# Shaping a minibinder for a bacterial PTS IIB subunit

How can a small helical protein cover a greasy surface while satisfying the polar groups scattered across it? This site on the lactose/cellobiose-specific IIB subunit of a bacterial phosphotransferase system (PTS) mixes methionines and aromatic rings with hydroxyls, amides and exposed backbone, which are costly to bury without hydrogen-bond partners.

Target sequence: MIKILLACNAGMSTSLLVNKMKKVAAEHKLEADIKAVPEIQAPSHFNDINILLLGPQIKFLENKMIELADGRFPVVTINTQKYGMMDGLGVLKDAILAIKEFKKANAQ

Starting binder, 87 residues: MSELEKLKKEFKKLKKEINKASEGERRKVFYKLLKYMKKVFKEFGKNGASREWGEFLDEAIDVQAEFGIKVYGEDEAIKVIKKVFLQ

The two are predicted to dock like this:
Amino acid sequence: MIKILLACNAGMSTSLLVNKMKKVAAEHKLEADIKAVPEIQAPSHFNDINILLLGPQIKFLENKMIELADGRFPVVTINTQKYGMMDGLGVLKDAILAIKEFKKANAQ
Amino acid sequence: MSELEKLKKEFKKLKKEINKASEGERRKVFYKLLKYMKKVFKEFGKNGASREWGEFLDEAIDVQAEFGIKVYGEDEAIKVIKKVFLQ
Repeated sequence: MIKILLACNAGMSTSLLVNKMKKVAAEHKLEADIKAVPEIQAPSHFNDINILLLGPQIKFLENKMIELADGRFPVVTINTQKYGMMDGLGVLKDAILAIKEFKKANAQ
Repeated sequence: MSELEKLKKEFKKLKKEINKASEGERRKVFYKLLKYMKKVFKEFGKNGASREWGEFLDEAIDVQAEFGIKVYGEDEAIKVIKKVFLQ
């Protein structure tokens, strides 16, 4: 089970992207728990996630979120075009790659 | 005038066009909005590490999604958005 947390402003675009990501995960038989929360709520989930994705609208919080994550998981800002196109597959692939690279770096 | 201020001014005009567009005009206005949004995403990529840029992007992306769904419905709007962005 891969636990993906998306932090951004609650809005129609966020809901659409999360729904596309969930659909793609199901289509590829990937066991993923994908949640979106407002950025202020994100730290309360930091003991129970594999990756934090930031909506591009809150890229200015990236360094703060990395600090709060304290090396527990990767923090990645979603590519702006992928977000705007609702590219659920592209975002999900980027997330999986980041988790894989994080595990590789921390196994050594 | 900053690039963000120029984009906000253009966006205000586009929102007026969206609001006044007749049913027959909506597809043309949506394509115009999408070409504008490509420019927004490009400029955000250069400049977008501020709260002000983030707040603007949030409004603009939601307008794109909302109007696209109004014109085409969700599934078709996403296809049209992808078509324009990948040109």

All structures and binding outcomes here are computer predictions, not measurements. Each step makes a change to the current lead, the best binder so far.

## Ile78Val

Q: Ile78, in binder helix 4, rests against target Met86. How does Ile78Val affect the thermodynamic favourability of binding?

A: It is predicted to be essentially unaffected, so isoleucine stays. Valine still reaches Met86, suggesting that the extra carbon is dispensable. Elsewhere, target Ser13 gains contact with binder Ala65 and loses its hydrogen bond to the backbone of binder Ile61.

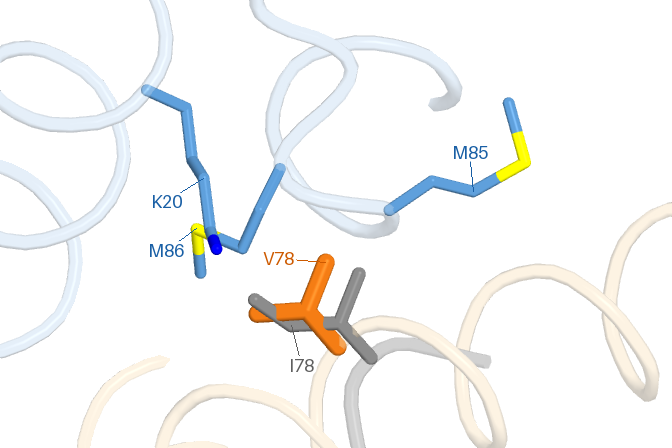
Ile78Val, with the old side chain gray, the new one orange, and target Lys20, Met85 and Met86 blue. Each close-up shows one of several predicted models, with close polar atoms joined by dashes; the description keeps to bonds found in a majority of the models.

## Arg51Lys

Q: Arg51, in binder helix 3, lies against target Phe60. Does Arg51Lys confer improved recognition of the target?

A: No; predicted recognition is about the same, and arginine remains. Lysine also meets Phe60, probably because it offers a similarly long, positively charged side chain.

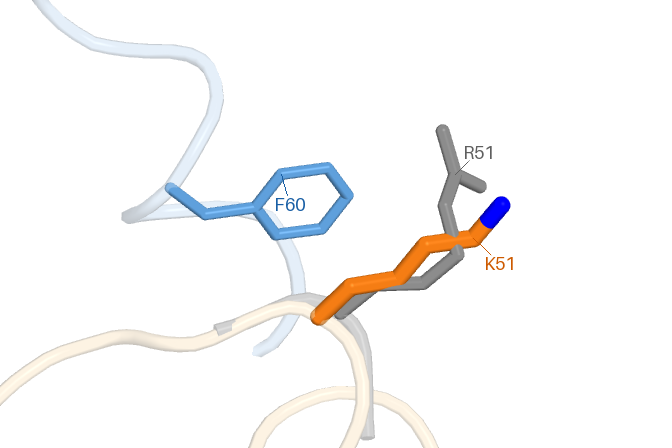
Arg51Lys beside target Phe60.

## Phe41Met

Q: Phe41, in binder helix 2, touches target Thr80 and Gly84. What's the likely effect of Phe41Met?

A: A predicted gain in binding, and the change is carried forward. Methionine keeps the Thr80 contact but gives up Gly84. A flexible chain may fit more comfortably than a rigid ring, though the contacts alone don't explain the gain.

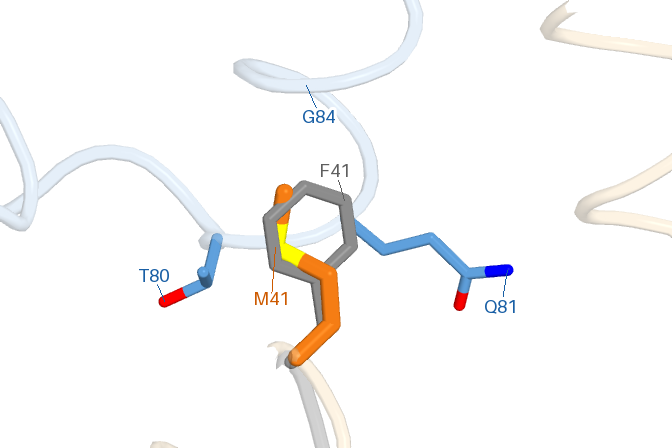
Phe41Met with target Thr80, Gln81 and Gly84.

## Leu86Phe

Q: Leu86, in binder helix 4, leans on target Met85. What does Leu86Phe do to the favourability of binding?

A: It drops sharply in the prediction, so leucine stays. Phenylalanine still touches Met85, and the shifts around target Ser13 match those tolerated with Ile78Val. The contacts leave the loss unexplained, although the ring may be too bulky here.

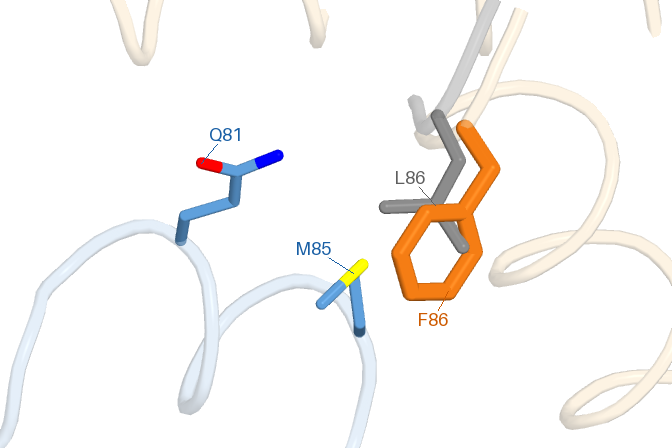
Leu86Phe with target Gln81 and Met85.

## Gly45Asp

Q: Gly45, in binder helix 2, has no lasting contact with the target. Does Gly45Asp improve recognition?

A: Yes, predicted recognition improves greatly, and Asp45 joins Met41 in the current lead. Aspartate hydrogen-bonds to target Thr80, probably supplying a partner where glycine has no side chain to offer. Replacing glycine may also steady the helix.

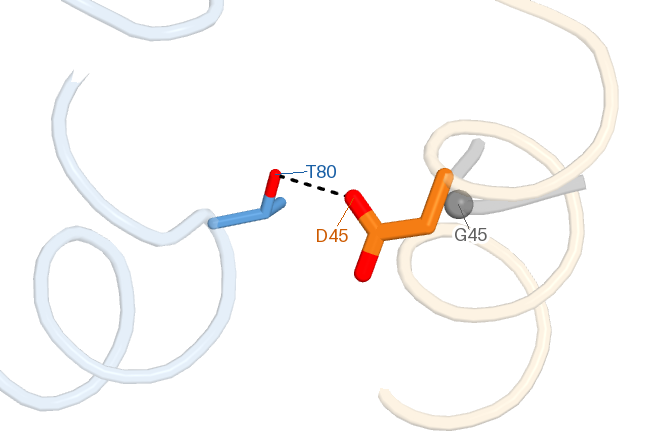
Gly45Asp beside target Thr80.

## Gln64Ser

Q: Gln64, in binder helix 3, hydrogen-bonds to the backbone of target Gly84. What is Gln64Ser likely to do?

A: A loss in binding is expected, so glutamine is kept. Serine makes no persistent target contact and seems too short to span the gap. Hydrogen bonds also vanish between the binder's Ile61 backbone and target Ser13, and between binder Asp62 and that serine's backbone.

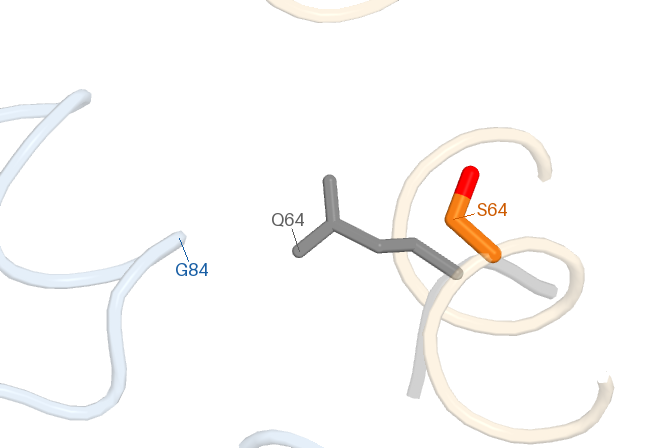
Gln64Ser beside target Gly84.

## Asp62Asn

Q: Asp62, in binder helix 3, hydrogen-bonds to the side chain and backbone of target Ser13. How does Asp62Asn affect the favourability of binding?

A: It is computed to stay about level, and aspartate remains. Asparagine preserves these bonds, suggesting that hydrogen bonding matters more here than negative charge.

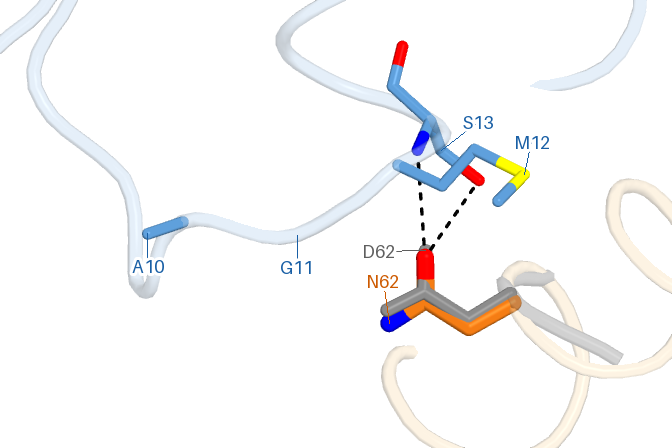
Asp62Asn with target Ala10, Gly11, Met12 and Ser13.

## Ile78Gln

Q: In the current lead, Ile78 touches target Lys20 and Met86. Does Ile78Gln bring better recognition?

A: No; modelled recognition hardly moves, so isoleucine stays. Glutamine lies against Lys20 and hydrogen-bonds to it and to the backbones of target Met85 and Met86. These bonds may only repay the cost of stripping water from the amide.

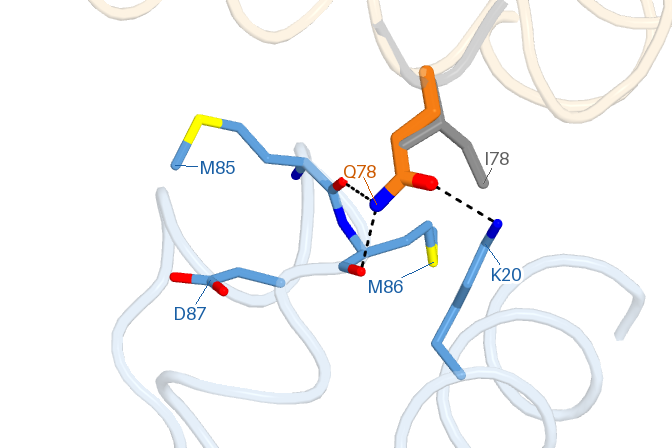
Ile78Gln with target Lys20, Met85, Met86 and Asp87.

## Glu66His

Q: Glu66, in binder helix 3, only grazes target Met12. What's the likely effect of Glu66His?

A: No real change in binding is predicted, and glutamate remains. Histidine settles against Met12, while binder Asp62 loses its bond to the backbone of target Ser13. These effects may cancel, or both may be small.

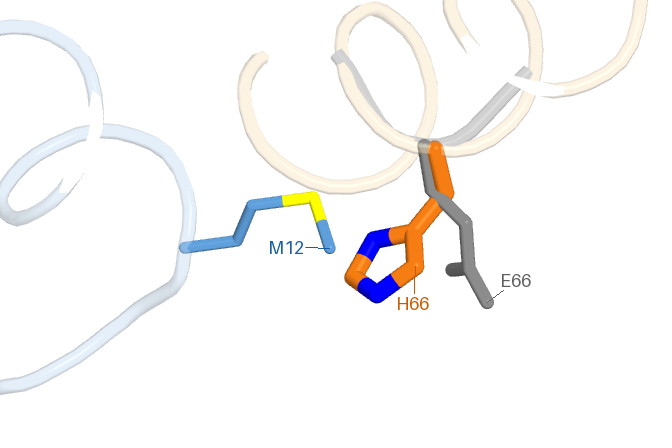
Glu66His beside target Met12.

## Asp62Met

Q: Binder Asp62 hydrogen-bonds to target Ser13 in the current lead. How does the favourability of binding respond to Asp62Met?

A: It is predicted to go down, so aspartate is kept. Methionine merely brushes target Met12, and Ser13 loses its bonds to both this position and the binder's Ile61 backbone. Since asparagine is tolerated, the likely problem is the missing polar partner.

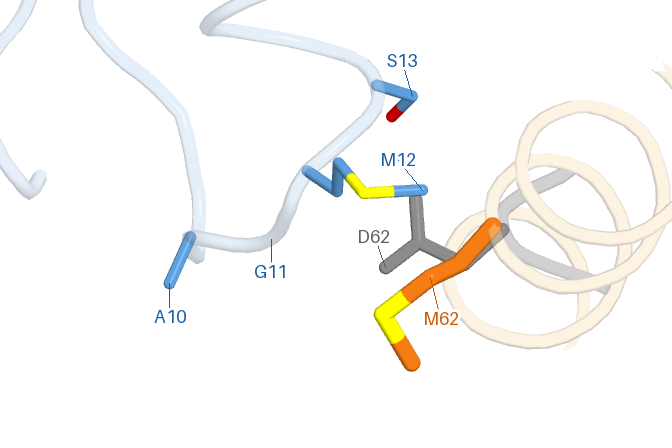
Asp62Met with target Ala10, Gly11, Met12 and Ser13.

## Arg51Leu

Q: Binder Arg51 sits against the ring of target Phe60. Does Arg51Leu confer improved recognition?

A: No, predicted recognition worsens, and arginine stays. Leucine still touches Phe60, so contact alone doesn't explain the loss. Given that lysine is tolerated, length or positive charge may matter, perhaps through a cation's attraction to the aromatic face.

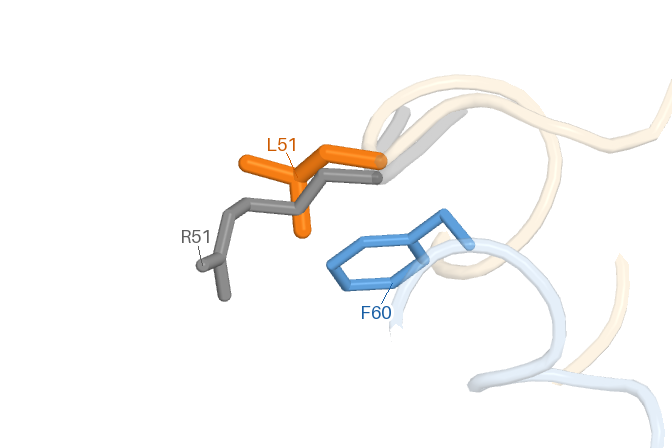
Arg51Leu beside target Phe60.

## Glu74Thr

Q: Glu74, in binder helix 4, rests on target Leu16. What is likely to follow from Glu74Thr?

A: Binding is expected to be much the same, and the change is set aside. The shorter threonine only skims Leu16, which suggests that this contact contributes little.

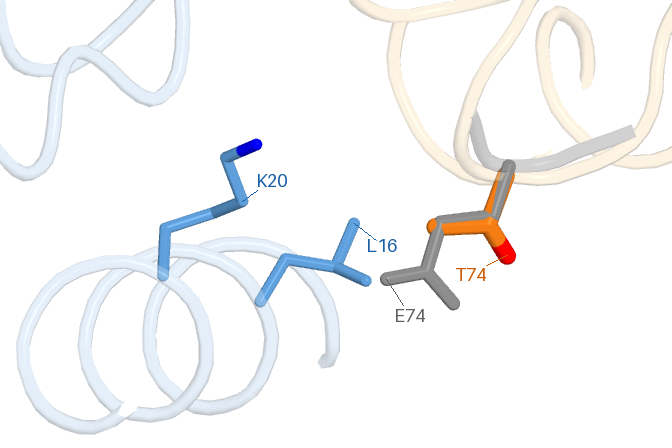
Glu74Thr with target Leu16 and Lys20.

## Glu74Gln

Q: Binder Glu74 carries a negative charge beside target Leu16. How does Glu74Gln affect the favourability of binding?

A: It is practically unaffected in the model, so glutamate remains. Glutamine keeps the Leu16 contact. Together with the threonine result, this implies that neither charge nor full length is critical.

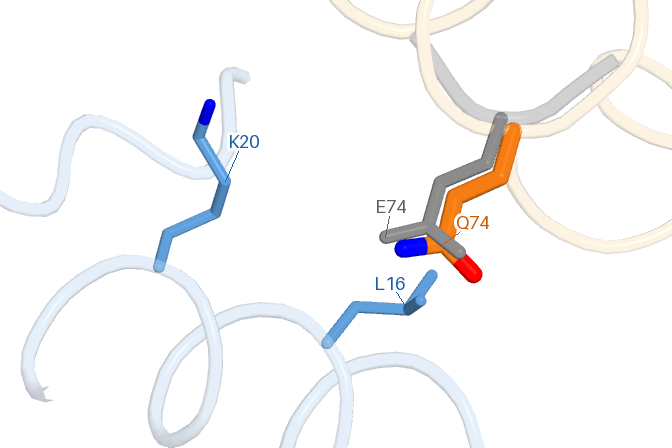
Glu74Gln with target Leu16 and Lys20.

## Arg51Lys alongside Met41 and Asp45

Q: Binder Arg51 still contacts target Phe60. Does Arg51Lys improve recognition now that the current lead carries Phe41Met + Gly45Asp?

A: No; predicted recognition is again about level, and arginine stays. Lysine maintains the Phe60 contact, consistent with a preference for a long cation. Binder Asp45 gains a hydrogen bond to target Gln81, without evident benefit.

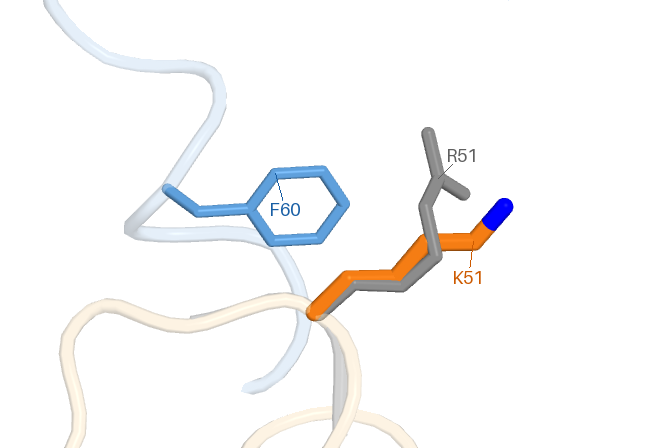
Arg51Lys beside target Phe60.

## Phe85Tyr

Q: Phe85, in binder helix 4, covers target Gly84 and Met85. What's the likely effect of Phe85Tyr?

A: Probably no real change in computed binding, so phenylalanine is retained. Tyrosine covers the same residues, suggesting that the shared ring does the work and the hydroxyl adds little.

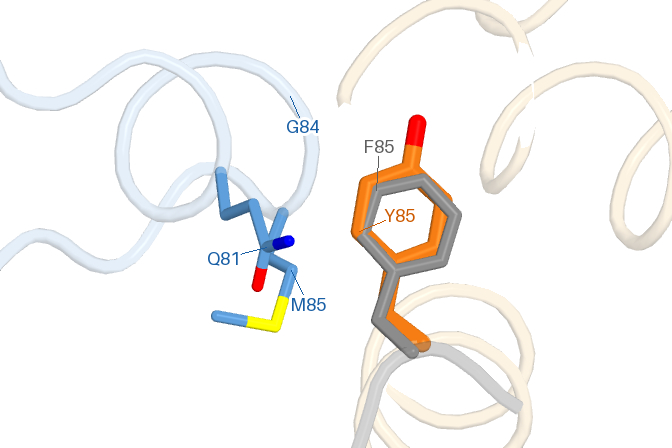
Phe85Tyr with target Gln81, Gly84 and Met85.

## Ile61Phe

Q: Ile61, in binder helix 3, touches target Tyr83 while its backbone hydrogen-bonds to target Ser13. How does Ile61Phe affect the favourability of binding?

A: It is predicted to go up, and the change is kept. Phenylalanine preserves those interactions and also reaches target Thr80 and Gly84. Its broad ring probably fills space that isoleucine leaves open.

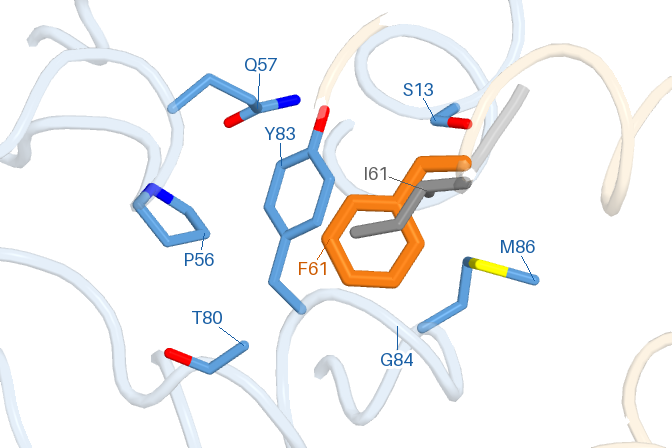
Ile61Phe among target residues including Ser13, Thr80, Tyr83 and Gly84.

## Phe41Met + Gly45Asp + Ile61Phe

The best design overall combines these changes. It is predicted to bind far better than the start, with a confidently modelled interface.

Final sequence: MSELEKLKKEFKKLKKEINKASEGERRKVFYKLLKYMKKVMKEFDKNGASREWGEFLDEAFDVQAEFGIKVYGEDEAIKVIKKVFLQ

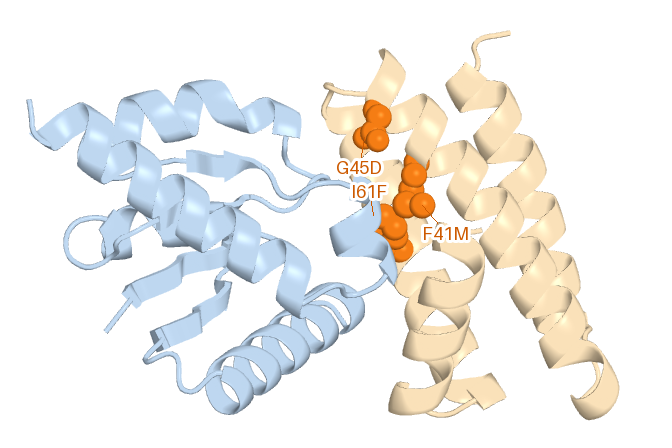
The final complex, with the target pale blue, the binder pale orange, and the side chains from Phe41Met + Gly45Asp + Ile61Phe as orange spheres.

## What this target wants from a binder

Around target Thr80, Tyr83 and Gly84, the predictions favour a flexible methionine at binder position 41, a hydrogen-bonding aspartate at 45 and an aromatic ring at 61. They also favour a polar partner for target Ser13 at binder position 62, glutamine's reach toward target Gly84 at 64, and a long cation against target Phe60 at 51.

The target's Met85 is covered by binder Ile81, Lys82, Phe85 and Leu86, with tyrosine also acceptable at 85. Binder Asp58 hydrogen-bonds to target Asn9 and Gln57, binder Phe44 and Leu57 meet target Pro56, and binder Ala65 and Ile69 meet target Met12, though no step tests these positions.

The predictions argue against phenylalanine at binder position 86, serine at 64, methionine at 62 and leucine at 51. Positions 66, 74 and 78 tolerate the changes tried without improving, so added contacts alone do not guarantee better predicted binding.